# Designing a minibinder for a Rhizobium RelE/ParE toxin

The target is a type II toxin-antitoxin system RelE/ParE family toxin from Rhizobium.

Target sequence: MIALEFDKRFRKAVIALDDESRRRAQKALKLFMENPRHPSLNFEVVLSSANYFTILVDRSRRILLEAIDVKIYRVFDIGSHDYIYRKYG

Starting binder: EPVVIVIIITIEDIEEDMEEDGDDGKEFLDFMLFLIDLFIDSDKDKEELRKVLKKMLKRMKKVMKENPDAKEEYEEVEEEIRKILKKV

Predicted complex (target, then binder):
């Protein structure tokens, strides 16, 4: 099972979401911890030199992850596809 | 066990950040509730979750004692934690 660390940026962003968006973020993170290769997550690289990856929360929103170790990821940020790739890609 | 480890590590990280940045305790507690909701559907770890929730209550009492001006906000979070403990 994958362990998570939560960056301050993500912590502030996720508590500001509406209830439904927040629940979808929770579901995506839980599924990532259990099975990071699950097709619904669309786990993909944003910037390989930084070990940055994304997973889908819903049709408009992604979570930015950093691989710290084999089974440890840092949850950095959440936002639209364009926001994530512009800021971290 | 992995859930408990994640929550403990997160609590320690957030407490460190609060000391460095001076963030208010409300954001800390709101994120702790987010973490609890993330993991509460894991029936397999109910006893470990109960232990973590009791530890959170102890830390909240310390925070309220050290920050009496924010007592009302912390009491709201404490009430939510106690509701969750009744389910576990």

All structures and binding outcomes here come from prediction rather than experiment.

## The second helix and its neighbors

Variant 1 is D17→V/E27→A/F31→L/F34→A. Binder D17 forms a salt bridge with target R11, and binder E27 touches target K12 and I15. The binder's F31 and F34 cover a largely hydrophobic target patch including F6, F10, V14 and L29. Would you expect a stronger or weaker binder?

Result: Much weaker, by prediction, so the starting binder remains the working design. No reliable bound arrangement emerges. Shrinking both aromatics while removing charges probably strips away too much, though the effects cannot be separated.

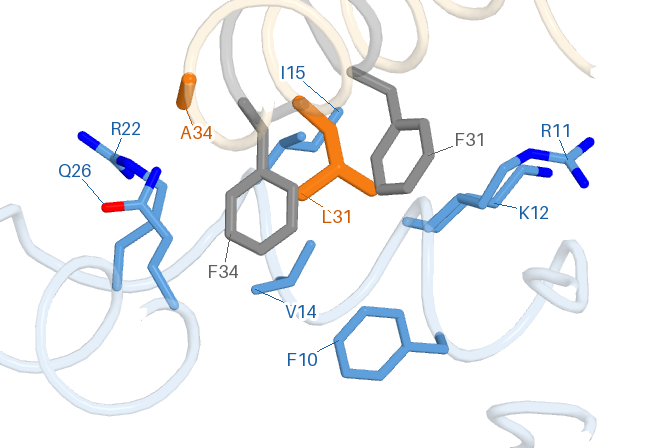
F31→L/F34→A, laid onto the starting pose near target F10, V14 and Q26, with old side chains gray, new ones orange and target residues blue. Only one of the repeated predictions is pictured each time, with dashes for its possible hydrogen bonds; the text counts only contacts that most of the models share.

Variant 2 is F34→W/D41→M/S42→V. Binder F34 rests against target F10, V14, R22, Q26 and L29, while binder D41 and S42 only graze target K30. What happens to predicted affinity?

Result: It rises, and this becomes the working design. W34 additionally reaches target F6 and A25 and hydrogen-bonds to the R22 backbone, which a phenylalanine ring cannot do. M41 lies against target Q26 and K30, and V42 against M1, K30 and M33. Fuller packing likely outweighs the contacts lost at binder P2 and F39, but no single mutation can claim the gain.

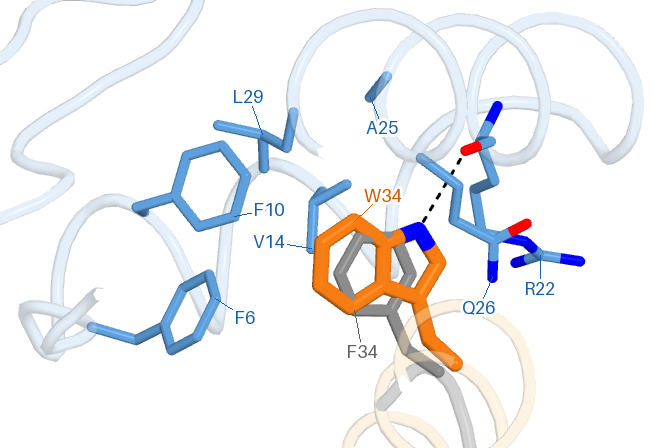
F34→W among target F6, F10, V14, R22, A25, Q26 and L29.

Variant 3 is D21→R/E27→Y/L35→I/L38→I. Binder D21 pairs with target K8, E27 touches target I15, L35 meets target F6, and L38 lies across target Q26, L29 and K30. Which word fits its predicted binding: stronger or weaker?

Result: Weaker, and the mutations are dropped. R21 makes no lasting contact, although binder D17 picks up target K8. Y27 shifts to target R11 and K12, I35 still meets F6, and I38 loses K30. Removing acids beside a basic surface may hurt, as may isoleucine's different branching.

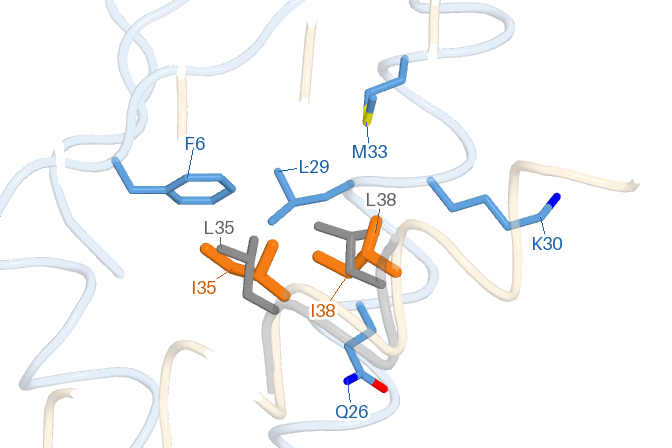
L38→I and L35→I beside target F6, Q26, L29 and K30.

Variant 4 is V6→K/W34→V/M41→W. Binder V6 touches target A3 and L4, W34 fills the patch between target F10 and L29, and M41 meets target Q26 and K30. Is this predicted to be a poorer binder than the working design?

Result: Yes, far poorer, and it is discarded. The complex cannot be modelled with confidence. Valine is too small to fill tryptophan's space, which echoes variant 1, but the other mutations may contribute.

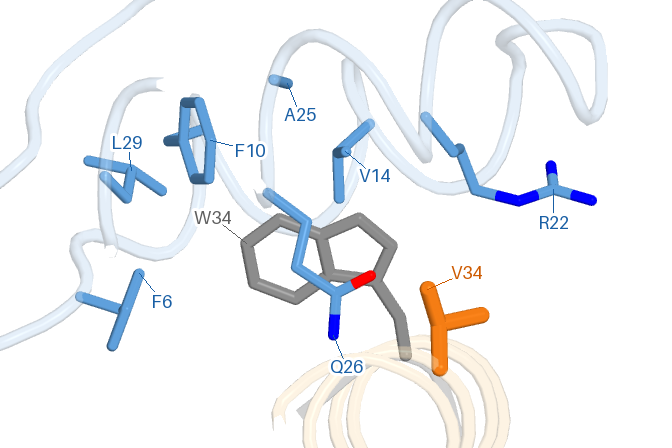
W34→V with target F6, F10, V14, Q26 and L29.

## Around target R11, I15 and F6

Variant 5 is I9→K/I14→A. In the binder's first helix, I9 has no regular target partner and I14 leans on target R11. Would you call the modelled binder stronger or weaker?

Result: Neither; it is comparable, and the working design stays. K9 lies against target E5 without a salt bridge, and A14 still touches R11. Position 14 apparently needs little bulk.

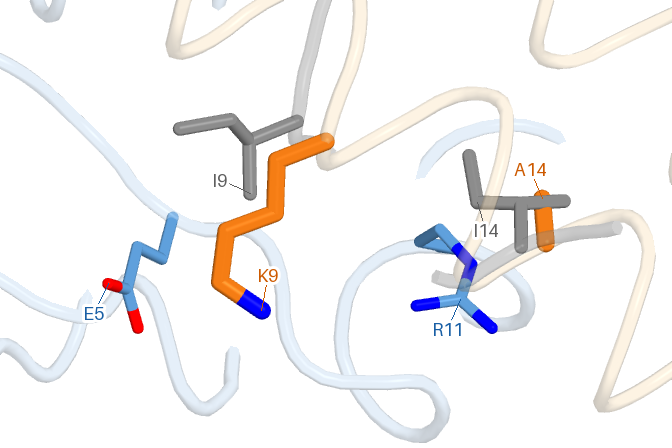
I14→A and I9→K near target E5 and R11.

Variant 6 is I14→A/G25→A/D30→R/K51→M. Binder I14 touches target R11 and binder D30 touches target I15. The binder's G25, in its second helix, and K51, in its third, have no steady target contacts. How does computed affinity respond?

Result: It rises, and all the mutations are kept. R30 still meets target I15, A14 only brushes R11, and A25 and M51 stay clear of the target. The contacts do not explain the gain. Alanine in place of glycine may steady the helix.

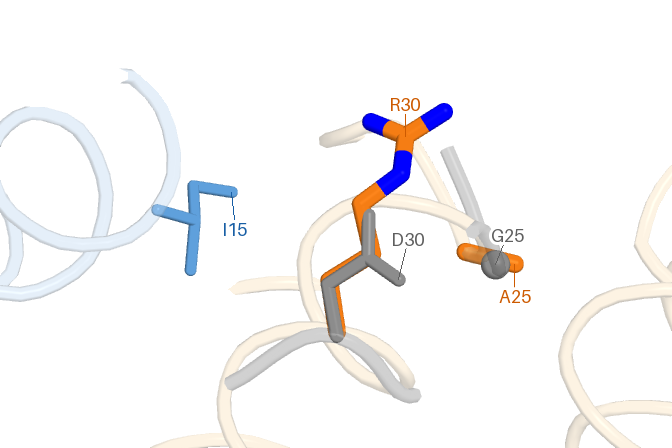
D30→R and G25→A, with target I15.

Variant 7 is L35→F alone. Binder L35 sits against target F6. Is the predicted binding stronger or weaker?

Result: Neither; it is about equal, so leucine stays. F35 meets the same target residue and finds no new partner. The site seems to accept a larger hydrophobic group without rewarding it.

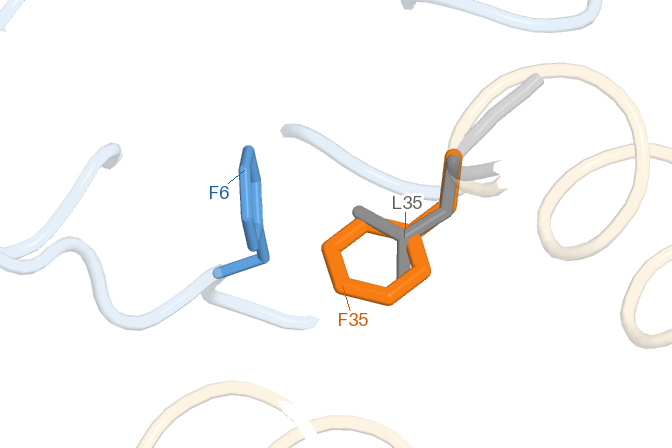
L35→F against target F6.

## The loop and the helices flanking it

Variant 8 is D23→Q/E27→R/L38→I. Binder D23, in the loop between the first two helices, forms salt bridges with target K8 and K12. Binder E27 touches target K12 and I15, and L38 spans target Q26, L29 and K30. Does prediction make this a poorer binder than the working design?

Result: Yes, a much poorer one, and it is set aside. Q23 disengages, R27 puts positive charge near target K12, and I38 keeps only Q26. Binder R30 also loses target I15, and V42 loses K30. Repulsion and looser packing plausibly combine.

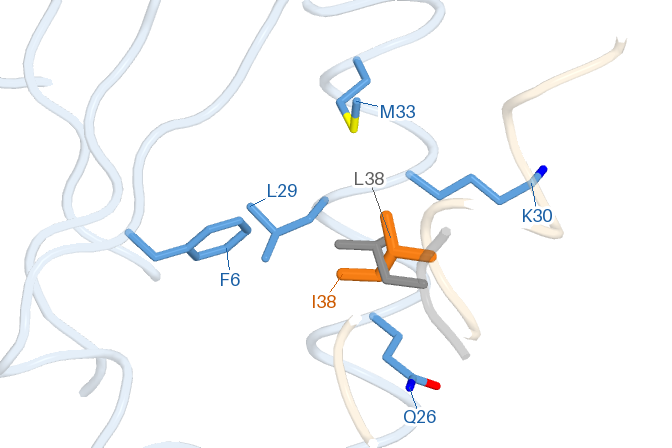
L38→I beside target Q26, L29 and K30.

Variant 9 is D23→Y alone, at the binder aspartate that pairs with target K8 and K12. Would you expect the result to bind more strongly or more weakly?

Result: More strongly, by prediction, and Y23 joins the working design. It lies against target K8, R11 and K12 and hydrogen-bonds to R11. Binder E27 now forms a salt bridge with K12, and binder F31 gains target F10. A ring can pack along the long stems of lysine and arginine, which seems to repay the lost charge in a way Q23 did not.

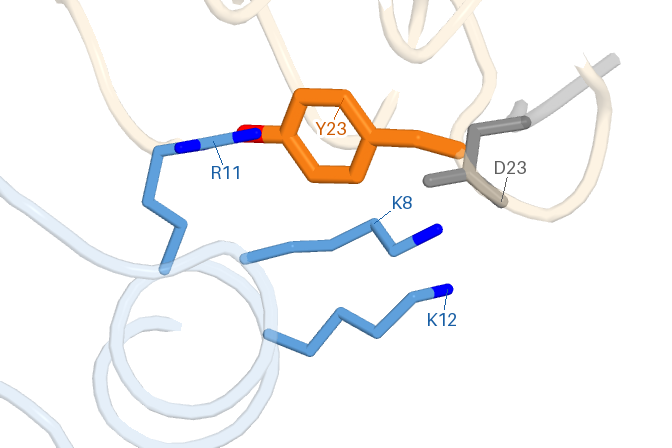
D23→Y among target K8, R11 and K12.

Variant 10 is P2→G/L35→I/M41→F. Binder P2 skims target M1 and A3, L35 touches target F6, and M41 lies along target Q26 and K30. What becomes of predicted affinity?

Result: It falls sharply, and the working design is unchanged. G2 makes no stable contact, I35 keeps target F6, and F41 keeps only K30. Binder L38 gains target M33, but binder V6 loses A3, F31 loses F10, and the salt bridge from E27 to K12 breaks. A rigid ring may fit position 41 less well than flexible methionine, though the cause is not isolated.

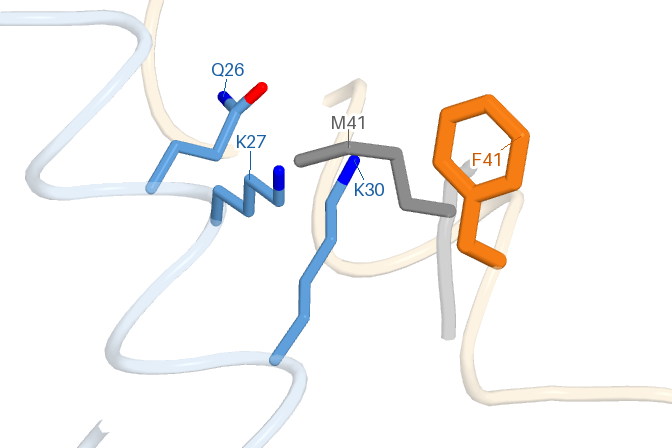
M41→F near target Q26, K27 and K30.

## The target's strands and its Q26 helix

Variant 11 is I9→K/D13→E/E79→G. Binder D13 barely reaches target R11, while I9 and the fourth helix's E79 have no consistent target partners. Which describes the computed binding, stronger or weaker?

Result: Stronger, and the mutations carry forward. K9 forms a salt bridge with target E5 and E13 forms one with target R74, while G79 remains out of contact. Glutamate's extra reach may matter, since I9→K brought no gain in variant 5, but neither D13→E nor E79→G is tested alone.

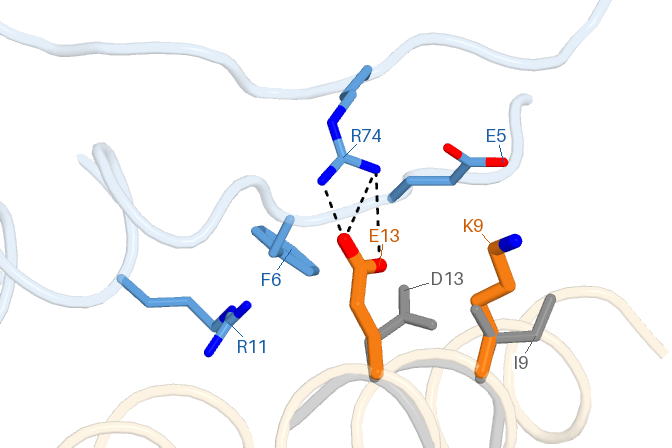
D13→E and I9→K near target E5, R11 and R74.

Variant 12 is P2→M/Y23→F/L38→Y. Binder P2 grazes target A3, Y23 packs against target K8, R11 and K12 with a hydrogen bond to R11, and L38 covers target Q26, L29 and K30. Is it a poorer binder than the working design in the prediction?

Result: Yes, poorer, and it is not kept. F23, lacking the hydroxyl, retains only target K12. Y38 trades L29 and K30 for F6 and M33, and binder V42 loses target M1. M2 settles on target A3 and binder E13 pairs with R11, apparently too little to compensate.

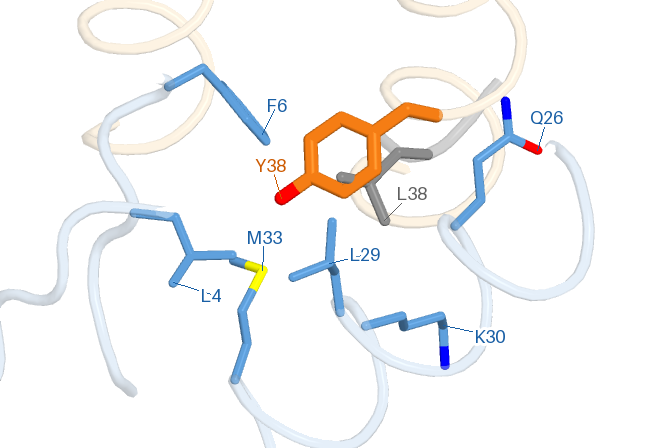
L38→Y among target F6, Q26, L29, K30 and M33.

Variant 13 is K9→R/D21→Y/D37→N/L38→T. Binder K9 pairs with target E5, D21 just reaches target K8, D37 just reaches target Q26, and L38 rests on target Q26, L29 and K30. Would you expect stronger or weaker binding?

Result: Far weaker, as modelled, so the working design stands. R9 keeps the salt bridge and Y21 remains marginal. N37 and T38 hydrogen-bond to target Q26, but T38 loses L29 and K30. Binder Y23 also loses target R11, and G22 its backbone hydrogen bond to K12. The new polar contacts seem a poor exchange for this packing.

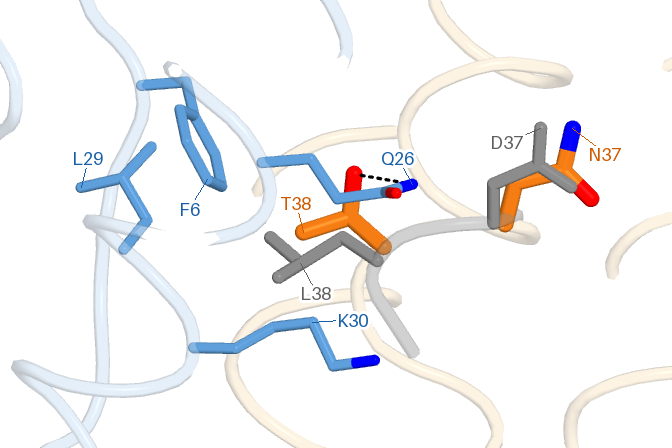
L38→T and D37→N beside target Q26, L29 and K30.

## The first helix

Variant 14 is V3→T/I7→F. Both positions lie in the binder's first helix, and neither holds a steady contact with the target. What happens to modelled affinity?

Result: It rises, and this is now the working design. T3 and F7 also stay off the target, and the only new feature is an unfavorable approach of binder E13 to target E5. Contacts offer no explanation, though the binder's own packing might change.

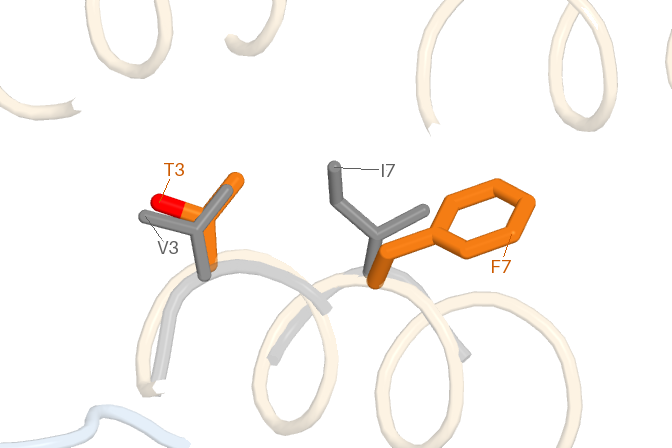
V3→T and I7→F, with no target residue close enough to be drawn.

Variant 15 is V6→I/E13→Y/K44→L. Binder V6 sits on target A3, L4 and F6. Binder E13 pairs with target R74 while lying near E5, and K44 is in a loop with no regular target contact. Pick the word for its predicted binding: stronger or weaker?

Result: Weaker by a wide margin, and it is dropped. I6 exchanges target F6 for E5, Y13 only brushes R11, and L44 stays unengaged. Some packing is gained elsewhere, but binder Y23 loses its hydrogen bond. Giving up the salt bridge to target R74 is a plausible cost, unproven in this combination.

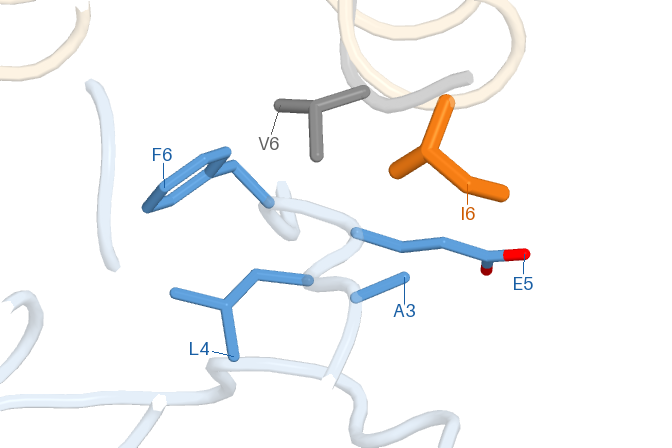
V6→I against target A3, L4, E5 and F6.

## The target helix from K8 to I15

Variant 16 is E27→D alone. Binder E27 packs against target K12 and I15 and forms a salt bridge with K12. Is the variant computed to be a poorer binder than the working design?

Result: Yes, poorer, so glutamate stays. D27 keeps target I15 but loses K12, and contacts shift elsewhere, with binder F31 leaving target F10. The charge is unchanged, so the shorter reach is the likely problem, perhaps along with aspartate's lower helix propensity.

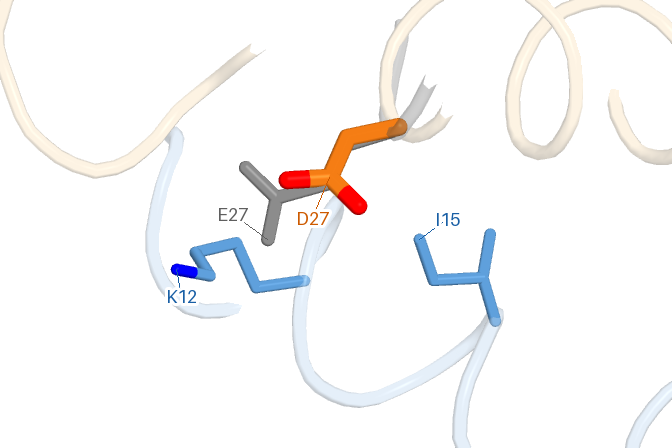
E27→D beside target K12 and I15.

Variant 17 is F31→M alone. Binder F31 nestles among target F6, F10, R11 and V14. Would you call the predicted result a stronger or weaker binder?

Result: Much weaker, and F31 is retained. M31 touches target R11 and I15 but abandons F6, F10 and V14. Being hydrophobic is apparently not enough here. The site seems to need a broad ring against the target's phenylalanines, consistent with variant 1.

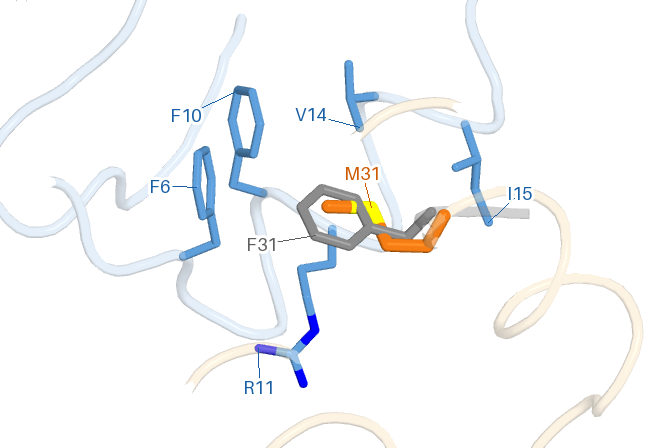
F31→M among target F6, F10, R11, V14 and I15.

Variant 18 is D17→N/R30→I/L35→E/D37→Q. Binder D17 touches target K8 and pairs with R11. Binder R30 meets target I15, L35 meets target F6, and D37 skims target Q26. What does this do to predicted affinity?

Result: It falls steeply, and the mutations are discarded. N17 disengages, although binder D21 takes over target K8 and R11. I30 merely grazes target R22, Q37 hydrogen-bonds to Q26, and E35 places a charge against F6. That charge on a hydrophobic surface and the neutralized D17 are both plausible causes.

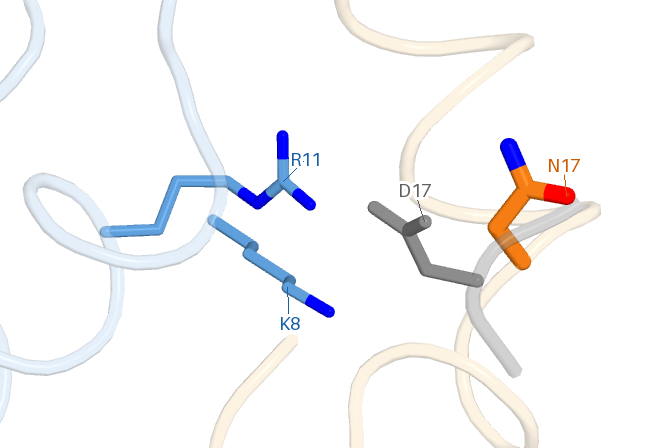
D17→N near target K8 and R11.

## What this target wants from a binder

The best design is variant 14, which accumulates the mutations of variants 2, 6, 9 and 11 and is predicted to bind far better than the start.

Final binder: EPTVIVFIKTIEEAEEDMEEDGYDAKEFLRFMLWLIDLFIMVDKDKEELRMVLKKMLKRMKKVMKENPDAKEEYEEVEGEIRKILKKV

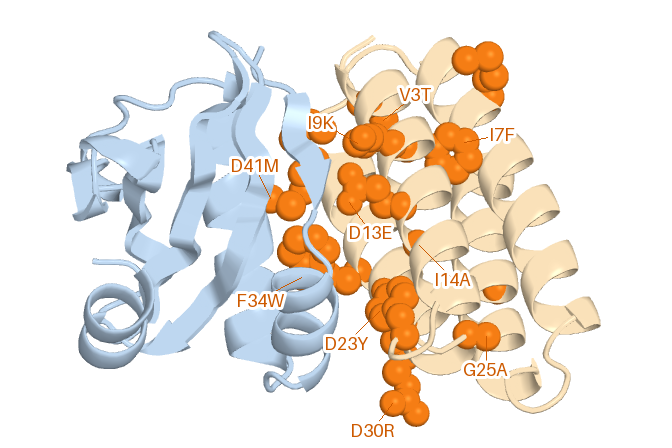
The final complex, with the target pale blue, the binder pale orange and side chains that differ from the start as orange spheres.

The predictions favor an aromatic center, with binder F31 and W34 covering target F6, F10 and V14. Around it they favor nonpolar side chains: valine at 6, leucine or phenylalanine at 35, leucine at 38, methionine at 41 and valine at 42. Every variant replacing L38 fares worse, though always alongside other mutations.

Along the target's basic K8, R11 and K12, they favor tyrosine at binder position 23, an acid at 17 and the reach of glutamate at 27. Binder E13 pairs with target R74, and K9 lies against target E5. Single mutations support Y23, E27 and F31 directly, while the other preferences rest mostly on combinations.

The predictions argue against shrinking the central aromatics, putting positive charge beside target K12, placing an acid on target F6, or trading hydrophobic packing for hydrogen bonds to target Q26. Binder positions away from the interface, such as 3 and 7, can also matter, for reasons the contacts do not reveal.